Interviewer: The site's most distinctive residue is a glycine at the end of a helix, where the lack of a side chain leaves the backbone exposed. It belongs to an iron-only hydrogenase system regulator from Bacillota, possibly just one domain of it.

The target is: MAQGIFVVGILVDDRANHGPEVQSVLTRFGSTILSRNGIPDPTRSRGIITVTMQSEREDSEKLAAELQGIEGVRARVIHLGDALN

The starting antibody Fv is: VH: QVQLVESGPGLVQPSQSLSITCTVSGFLLKFYSIHWVRQSPGKGLEWLGVIKRKGKTHYNAAFISRLSITKDNSKSQVFFKMNSLQPNDTAVYYCDRFLKGFNALAYWGQGTLVTVSA VL: DVLMTQSPLSLPVSLGDQASISCRSSQTLLHSDGNTYLEWYLQKPGQSPKLLIYKASNRFYGVPDRFSGSGSGTDFTLKISRVEAEDLGVYYCFQTVTDRGTFGGGTKLEIK

Computed backbone of the complex, before any changes:
């Protein structure tokens, strides 16, 4: 399959407690991640992370599944387009 | 790639202890609870116990007097020990990675068959 | 501990049929956090069990949409809209509302 461009939006509740696990997951997918942006919300102890990746769709879905496997973490995947079409 | 691999003795004599090692890869053990489940012909799937990410354990009440689960995060290993085995303990033993966000046993090892001679 | 009762014990089907498997718990599986902690697993012959449904009605990654979970409180159902050969095996419900999980007795889906 041709590779695609995906954005994965990530909301991390209780960032102090769950942030390290989120980082561990993102590190495991680092070879496919083009950019990462994080915005803290310290008044609610949350984190907002967006990740842009170039990968097969299956890899973006695996990332989202691992992230959603973390307590207090929600993740959504948006397919922006094909990388080489 | 997430993997869990059970390594056990295969054959055990009655009254002896069973030791199984679950070796994990593709994730950091310190972040996850690991559950143990067995499957015997007579009882299907049977939950045995859990070691939680910080080391607290809970055991099935029927096994609590003879079951111990420990781990070593630095070795990526979970250790299952069950004493006083009898023939009806013959089963396939699994270790499972629990994902709290799903509240479910999302990843299973391949299992290891343990036979207790009659 | 929470007792989990599945029915039927064996469910013979023809390929393409709809199938329905029941699971009943001895106490509510609704947790104080608002989630219902009931799961469904499939064990195909010769394989480890695989997660199908979590939190009563959510399909896990890679699970076909012909599988659906429903129910609340103490009564739960797994439906397969069009049975395929790869769906054959034993289905287990499982509760994780407490720290001591409990499996149902299993339902064998088999060709009649």
């Amino acid at each position: 399959m041709a590779q695609g461009i995906f954005v994965v939006g990530i909301l991390v509740d209780d960032r102090a407690n769950h942030g390290p696990e989120v980082q561990s997951v993102l590190t495991r997918f680092g070879s496919t991640i083009l950019s990462r942006n994080g915005i803290p919300d310290p008044t609610r102890s949350r984190g907002i992370i967006t990740v842009t990746m170039q990968s097969e769709r299956e890899d973006s879905e695996k990332l989202a599944a691992e992230l959603q496997g973390i307590e207090g973490v929600r993740a959504r995947v948006i397919h922006l387009g094909d990388a080489l079409n | 790639q997430v993997q869990l691999v059970e390594s056990g003795p295969g054959l055990v004599q009655p009254s002896q202890s069973l030791s199984i090692t679950c070796t994990v890869s593709g994730f950091l053990l310190k972040f996850y609870s690991i559950h143990w489940v067995r499957q015997s012909p007579g009882k299907g799937l049977e939950w045995l116990g859990v070691i939680k990410r910080k080391g607290k354990t809970h055991y099935n009440a029927a096994f609590i007097s003879r079951l111990s689960i420990t781990k070593d995060n630095s070795k990526s290993q979970v250790f299952f020990k069950m004493n006083s085995l009898q023939p009806n303990d013959t089963a396939v033993y699994y270790c499972d990675r629990f994902l709290k966000g799903f509240n479910a046993l999302a990843y299973w090892g391949q299992g290891t068959l343990v036979t207790v001679s009659a | 501990d929470v007792l989990m009762t599945q029915s039927p014990l064996s469910l013979p089907v023809s390929l393409g049929d709809q199938a329905s498997i029941s699971c009943r718990s001895s106490q509510t599986l609704l947790h104080s956090d608002g989630n219902t902690y009931l799961e469904w697993y499939l064990q195909k012959p010769g394989q480890s069990p695989k997660l199908l449904i979590y939190k009563a009605s959510n399909r896990f990654y890679g699970v076909p949409d012909r599988f659906s979970g429903s129910g609340s409180g103490t009564d739960f159902t797994l439906k397969i809209s069009r049975v395929e050969a790869e769906d054959l095996g034993v289905y287990y419900c499982f509760q994780t509302v407490t720290d001591r999980g409990t499996f149902g007795g299993g339902t064998k889906l088999e060709i009649k």

How do they meet?

Designer: Every structure and binding outcome here is a prediction, with no measurement behind it. H: and L: mark the heavy and light chains, target residues have no prefix, and numbering is sequential along each chain, with no antibody scheme. That glycine is G69, and it hydrogen bonds with the backbone of CDR-H3. CDR-H1 lies along another helix, from P20 to R28.

Interviewer: The first candidate combines H:G101V in CDR-H3 and L:Y61R in CDR-L2. How does it fare?

Designer: It is far less likely to bind, by the model, which finds no reliable placement. H:G101 normally bonds to G69 backbone to backbone, and L:Y61 rests against E61 and A65. Valine may crowd the loop, or the lost ring may matter.

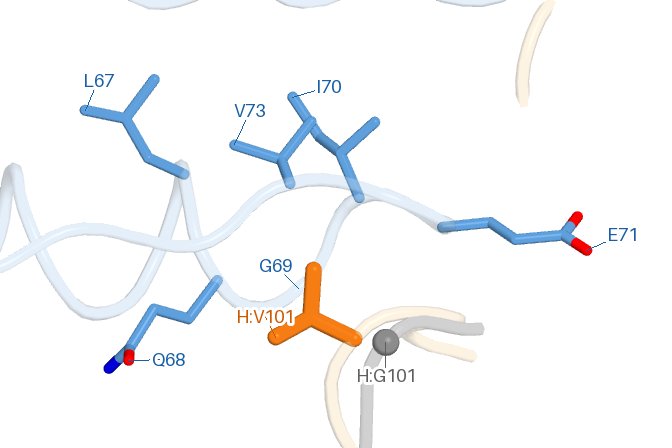
H:G101V is overlaid on the earlier pose near G69, with the old side chain gray, the new one orange and target residues blue. Only one of the repeated predictions is pictured each time, with dashes for its possible hydrogen bonds; only those that persist from model to model count as bonds in the text.

Interviewer: What about H:R53K in CDR-H2 with H:F102Y?

Designer: Predicted affinity rises, making this the running best. H:K53 only grazes E21, where arginine forms a salt bridge. H:Y102 keeps the ring against Q68 and G69 and adds a hydrogen bond to the backbone of A65. That bond plausibly outweighs the lost bridge, though neither mutation appears alone.

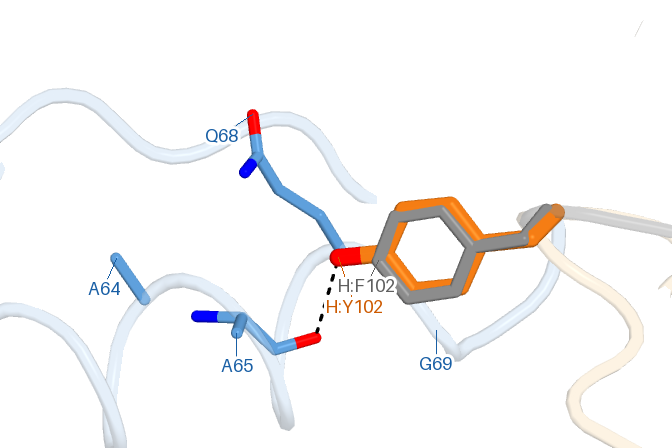
H:F102Y is shown with A64, A65, Q68 and G69.

Interviewer: And H:F31L with H:G101Y?

Designer: The pair is predicted to bind far more weakly, with no dependable pose. Leucine may not cover P20, E21 and S24 as the flat ring of H:F31 does, and tyrosine adds bulk where the loop meets G69.

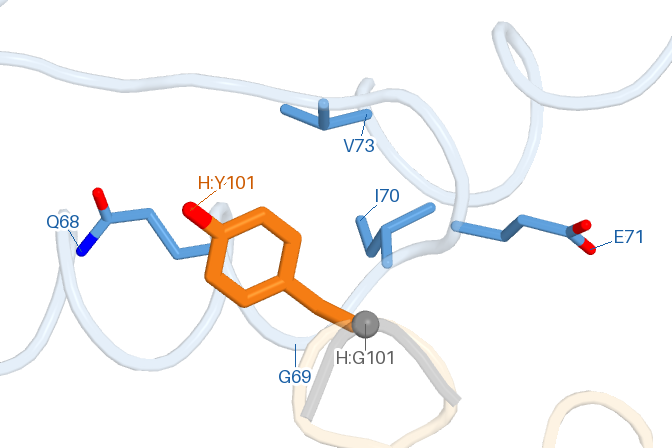
H:G101Y is overlaid on the earlier pose near Q68, G69 and I70.

Interviewer: Suppose CDR-H3 takes H:K100S and H:Y102W?

Designer: Predicted affinity falls sharply, and the placement becomes uncertain. H:K100 bonds to G69 through its backbone and lies against E71, which short serine may not reach. Tryptophan also lacks the hydroxyl that tyrosine offers A65.

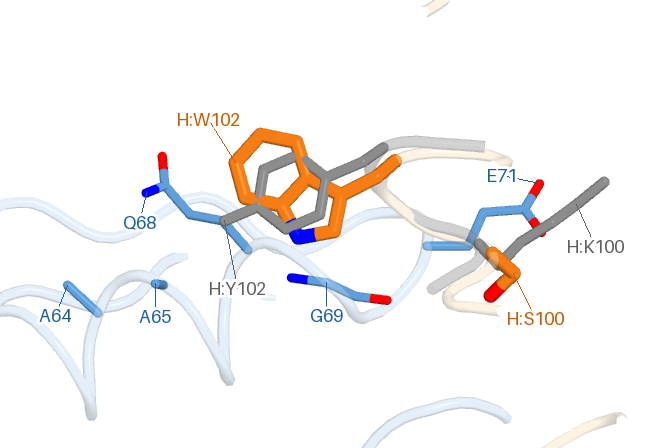
H:Y102W and H:K100S are shown with A65, Q68, G69 and E71.

Interviewer: How do H:F31V, H:Y32Q and L:Y61F do together?

Designer: They are predicted to bind more weakly. H:V31 merely brushes E21, giving up P20 and S24. H:Q32 keeps tyrosine's hydrogen bond to E21 but not its close fit, and L:F61 retains A65 while losing E61. The thinner contact at all three positions probably adds up.

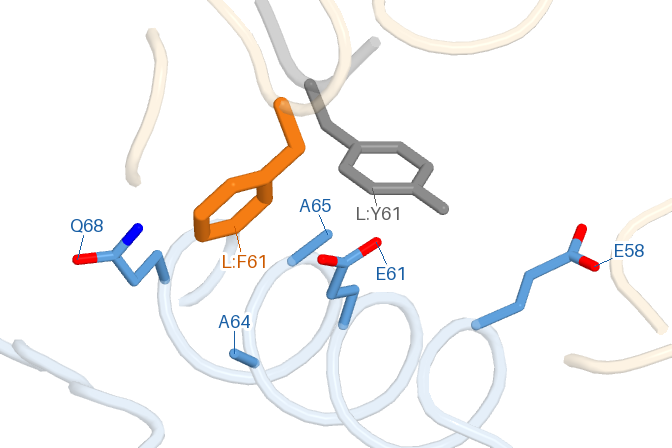
L:Y61F is shown with E58, E61, A65 and Q68.

Interviewer: What happens with H:F31H, H:L99P and H:G101Y?

Designer: Binding is much less likely, by the model, and no clear pose emerges. Histidine puts a smaller, polar ring at the P20 patch. Proline replaces a leucine touching G69 and, with tyrosine nearby, could distort the loop.

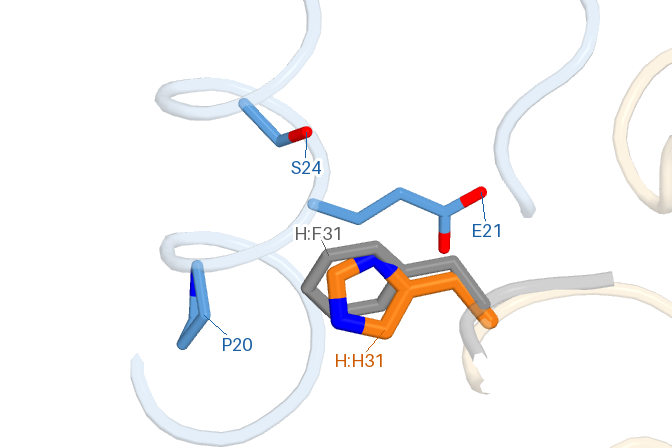
H:F31H is overlaid on the earlier pose near P20, E21 and S24.

Interviewer: Take H:Y32E with H:K100V.

Designer: Predicted affinity falls a long way. H:V100 preserves the G69 backbone bond and the E71 contact, although it has no positive charge. H:E32 replaces a hydrogen bond to E21 with a negative charge beside that glutamate, so repulsion is the likelier cause.

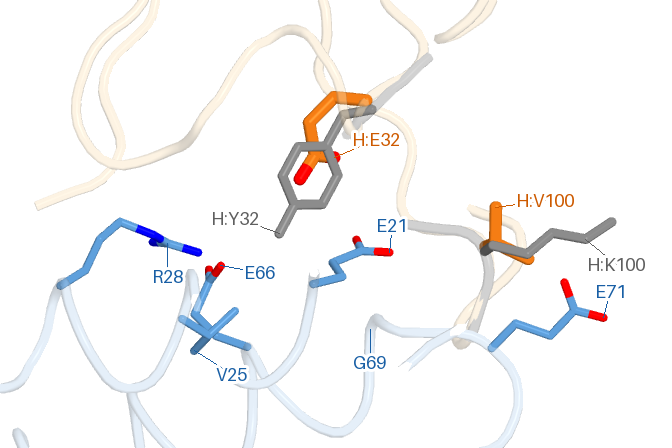
H:Y32E and H:K100V are shown with E21, R28, G69 and E71.

Interviewer: And H:G26Y with H:F31L, both in CDR-H1?

Designer: This candidate is predicted to bind much more weakly and has no trustworthy placement. H:G26 ordinarily bonds to R28 through its backbone, which tyrosine could also do in principle. Losing the ring over P20, E21 and S24 is again a suspect.

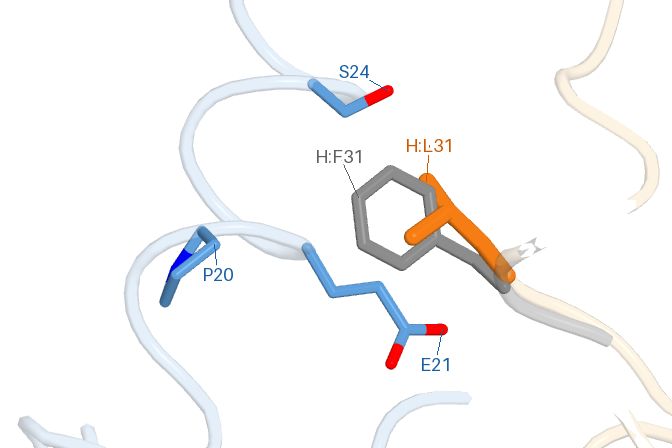
H:F31L is overlaid on the earlier pose near P20, E21 and S24.

Interviewer: What do H:F27S and H:G101P do?

Designer: They make binding far less likely, by the model, leaving the pose unresolved. H:F27 hardly reaches R28, though it may support its own loop. Proline restricts the backbone and has no amide hydrogen, which could disrupt the pairing with G69.

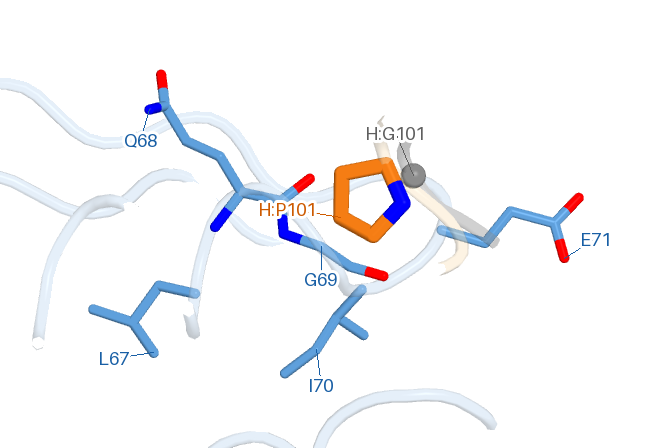
H:G101P is overlaid on the earlier pose near Q68, G69 and I70.

Interviewer: How about H:L28P with H:L99M?

Designer: This pair is predicted to bind more tightly and becomes the running best. H:P28 sits against R28, whereas leucine only skims S24. Flexible H:M99 reaches E66 as well as G69. Meanwhile H:Y32 leaves E21 and hydrogen bonds to R28. The fit seems to improve around R28 and E66, but the credit cannot be divided.

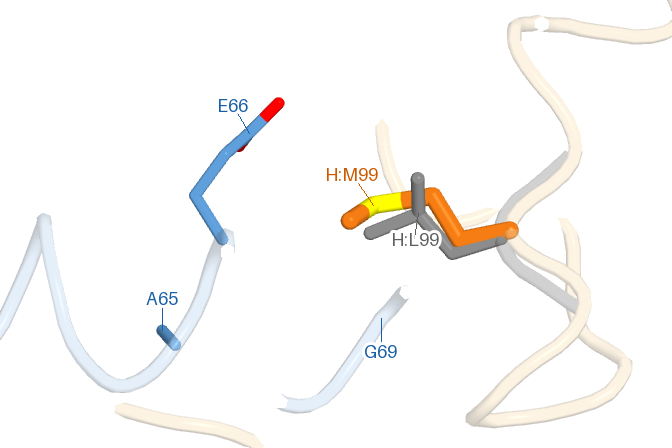
H:L99M is shown with A65, E66 and G69.

Interviewer: What of L:D33N in CDR-L1 and L:D99T in CDR-L3?

Designer: Predicted affinity is about the same, so the running best stays. Neither position touches the target consistently, before or after, which may be why removing these charges matters little.

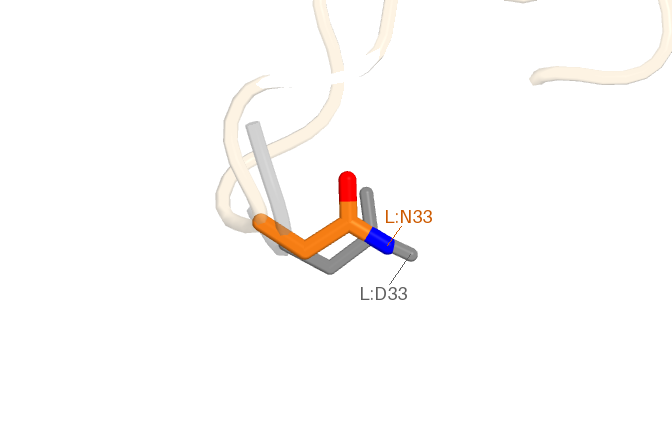
L:D33N is shown with no target residue close enough to draw.

Interviewer: Consider H:G26L, H:Y102W and H:Y107F.

Designer: Predicted affinity drops steeply. H:L26 keeps the backbone bond to R28. H:W102 still covers A65, Q68 and G69 but loses the hydrogen bond to A65, and H:F107 loses tyrosine's bond to E66. H:P28 and H:Y32 also slip back to S24 and E21, and H:M99 leaves E66. The missing hydroxyls and this shift may both contribute.

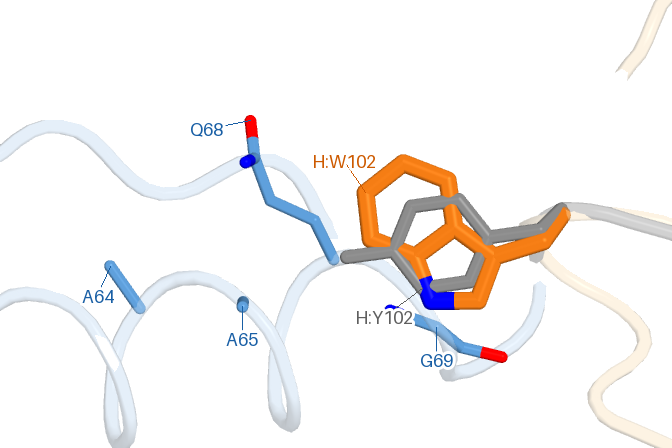
H:Y102W is shown with A64, A65, Q68 and G69.

Interviewer: And H:K30E with L:G101H, the light chain's glycine this time?

Designer: Predicted binding is essentially unchanged, and neither is kept. Old and new residues alike make no lasting contact with the target, so even a charge reversal seems tolerated there.

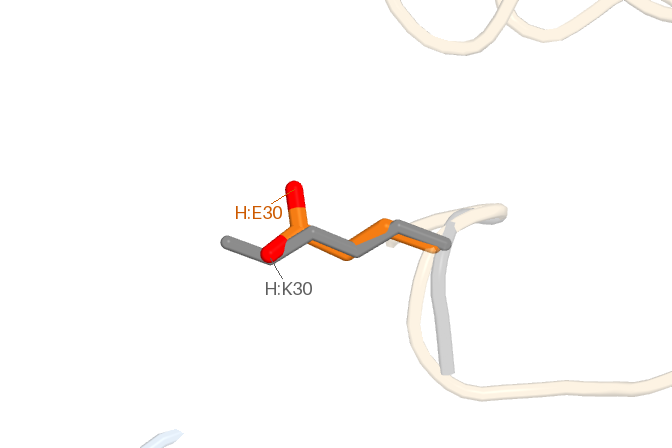
H:K30E is shown with no target residue within drawing range.

Interviewer: What follows from H:P28F and H:M99E?

Designer: The antibody is far less likely to bind, by the model, which cannot place it with confidence. Phenylalanine replaces the compact proline against R28. Glutamate brings negative charge to where methionine touches E66, so repulsion is a reasonable guess.

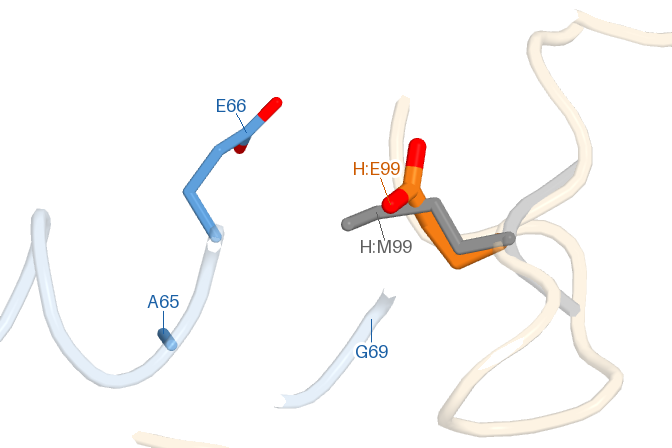
H:M99E is overlaid on the earlier pose near A65, E66 and G69.

Interviewer: How does H:Y32A fare with L:V97F and L:G101H?

Designer: Predicted affinity rises, and all three enter the running best. The contacts do not explain it. H:A32 gives up the hydrogen bond to R28, H:Y107 loses its bond to E66, and neither light-chain position steadily touches the target, before or after. Evidently the model can do without those bonds.

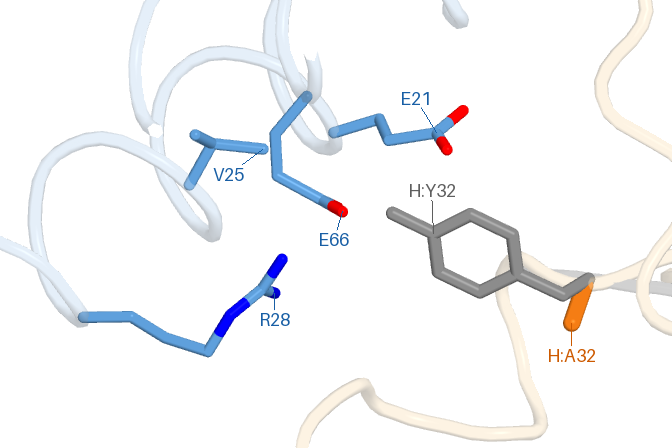
H:Y32A is shown with E21, V25, R28 and E66.

Interviewer: What about H:F31Y with L:Y61H?

Designer: The candidate is predicted to bind far more weakly, without a convincing pose. The added hydroxyl may not fit against P20, E21 and S24. Histidine may also be too small to replace L:Y61, which now spans E61, K62 and A65.

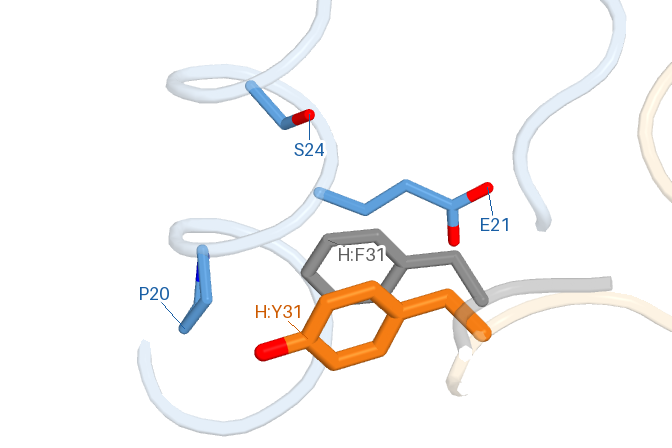
H:F31Y is overlaid on the earlier pose near P20, E21 and S24.

Interviewer: And H:G26E with L:D99T?

Designer: Predicted affinity holds roughly level, so the running best stands. H:E26 makes the same backbone bond to R28 as glycine and adds no salt bridge, while L:T99, like aspartate, has no steady contact. Glycine is apparently not required at H:26.

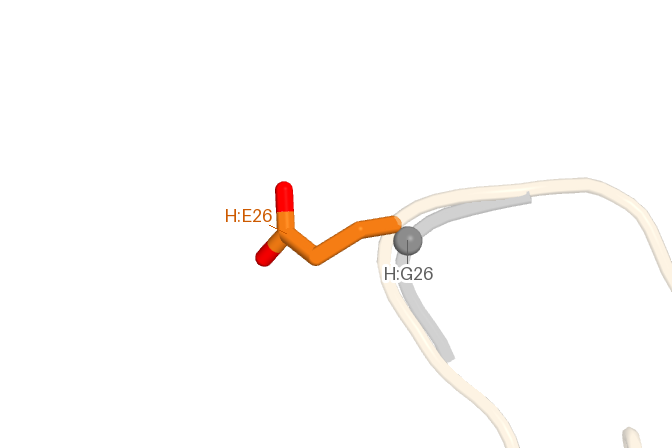
H:G26E is shown with no target residue near enough to draw.

Interviewer: What happens with H:R97Y and H:G101S?

Designer: Binding becomes much less likely, by the model, and no firm pose remains. H:R97 sits near the like-charged R28 but forms a salt bridge with E66, which tyrosine cannot make. Even serine may also disturb the loop at G69.

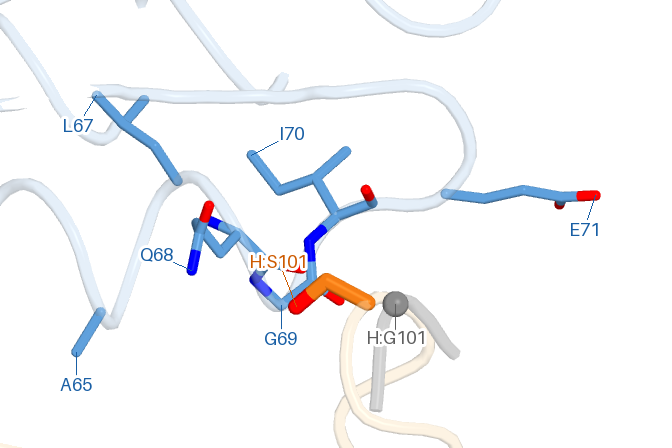
H:G101S is overlaid on the earlier pose near Q68, G69 and E71.

Interviewer: Which design is best overall?

Designer: The one carrying H:L28P, H:Y32A, H:R53K, H:L99M, H:F102Y, L:V97F and L:G101H. It is predicted to bind far more tightly than the start, with a confidently modelled interface.

Its sequence is: VH: QVQLVESGPGLVQPSQSLSITCTVSGFPLKFASIHWVRQSPGKGLEWLGVIKKKGKTHYNAAFISRLSITKDNSKSQVFFKMNSLQPNDTAVYYCDRFMKGYNALAYWGQGTLVTVSA VL: DVLMTQSPLSLPVSLGDQASISCRSSQTLLHSDGNTYLEWYLQKPGQSPKLLIYKASNRFYGVPDRFSGSGSGTDFTLKISRVEAEDLGVYYCFQTFTDRHTFGGGTKLEIK

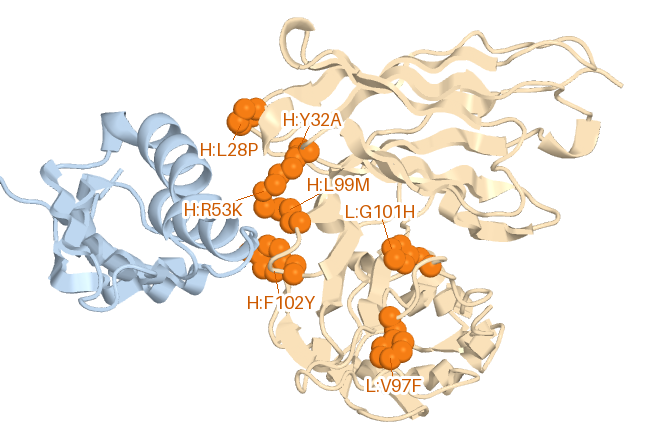
The final complex shows the target in pale blue, the binder in pale orange and side chains that differ from the start as orange spheres.

Interviewer: So what does this target want from a binder?

Designer: The predictions favor a loop that pairs its backbone with G69, through H:K100 and H:G101, with the lysine lying against E71. Around that, they favor tyrosine at H:102 to bond with A65, a flexible hydrophobic side chain at H:99, and arginine at H:97 for E66. Phenylalanine at H:31 covers P20, E21 and S24, tyrosine at L:61 covers E61, K62 and A65, and the backbone of H:26 holds R28.

They disfavor acidic side chains facing E21 or E66, tryptophan at H:102, and replacing H:G101, H:F31 or L:Y61. Every candidate altering one of those three is predicted to bind more weakly, though each carries other mutations too, so these cautions remain inferences.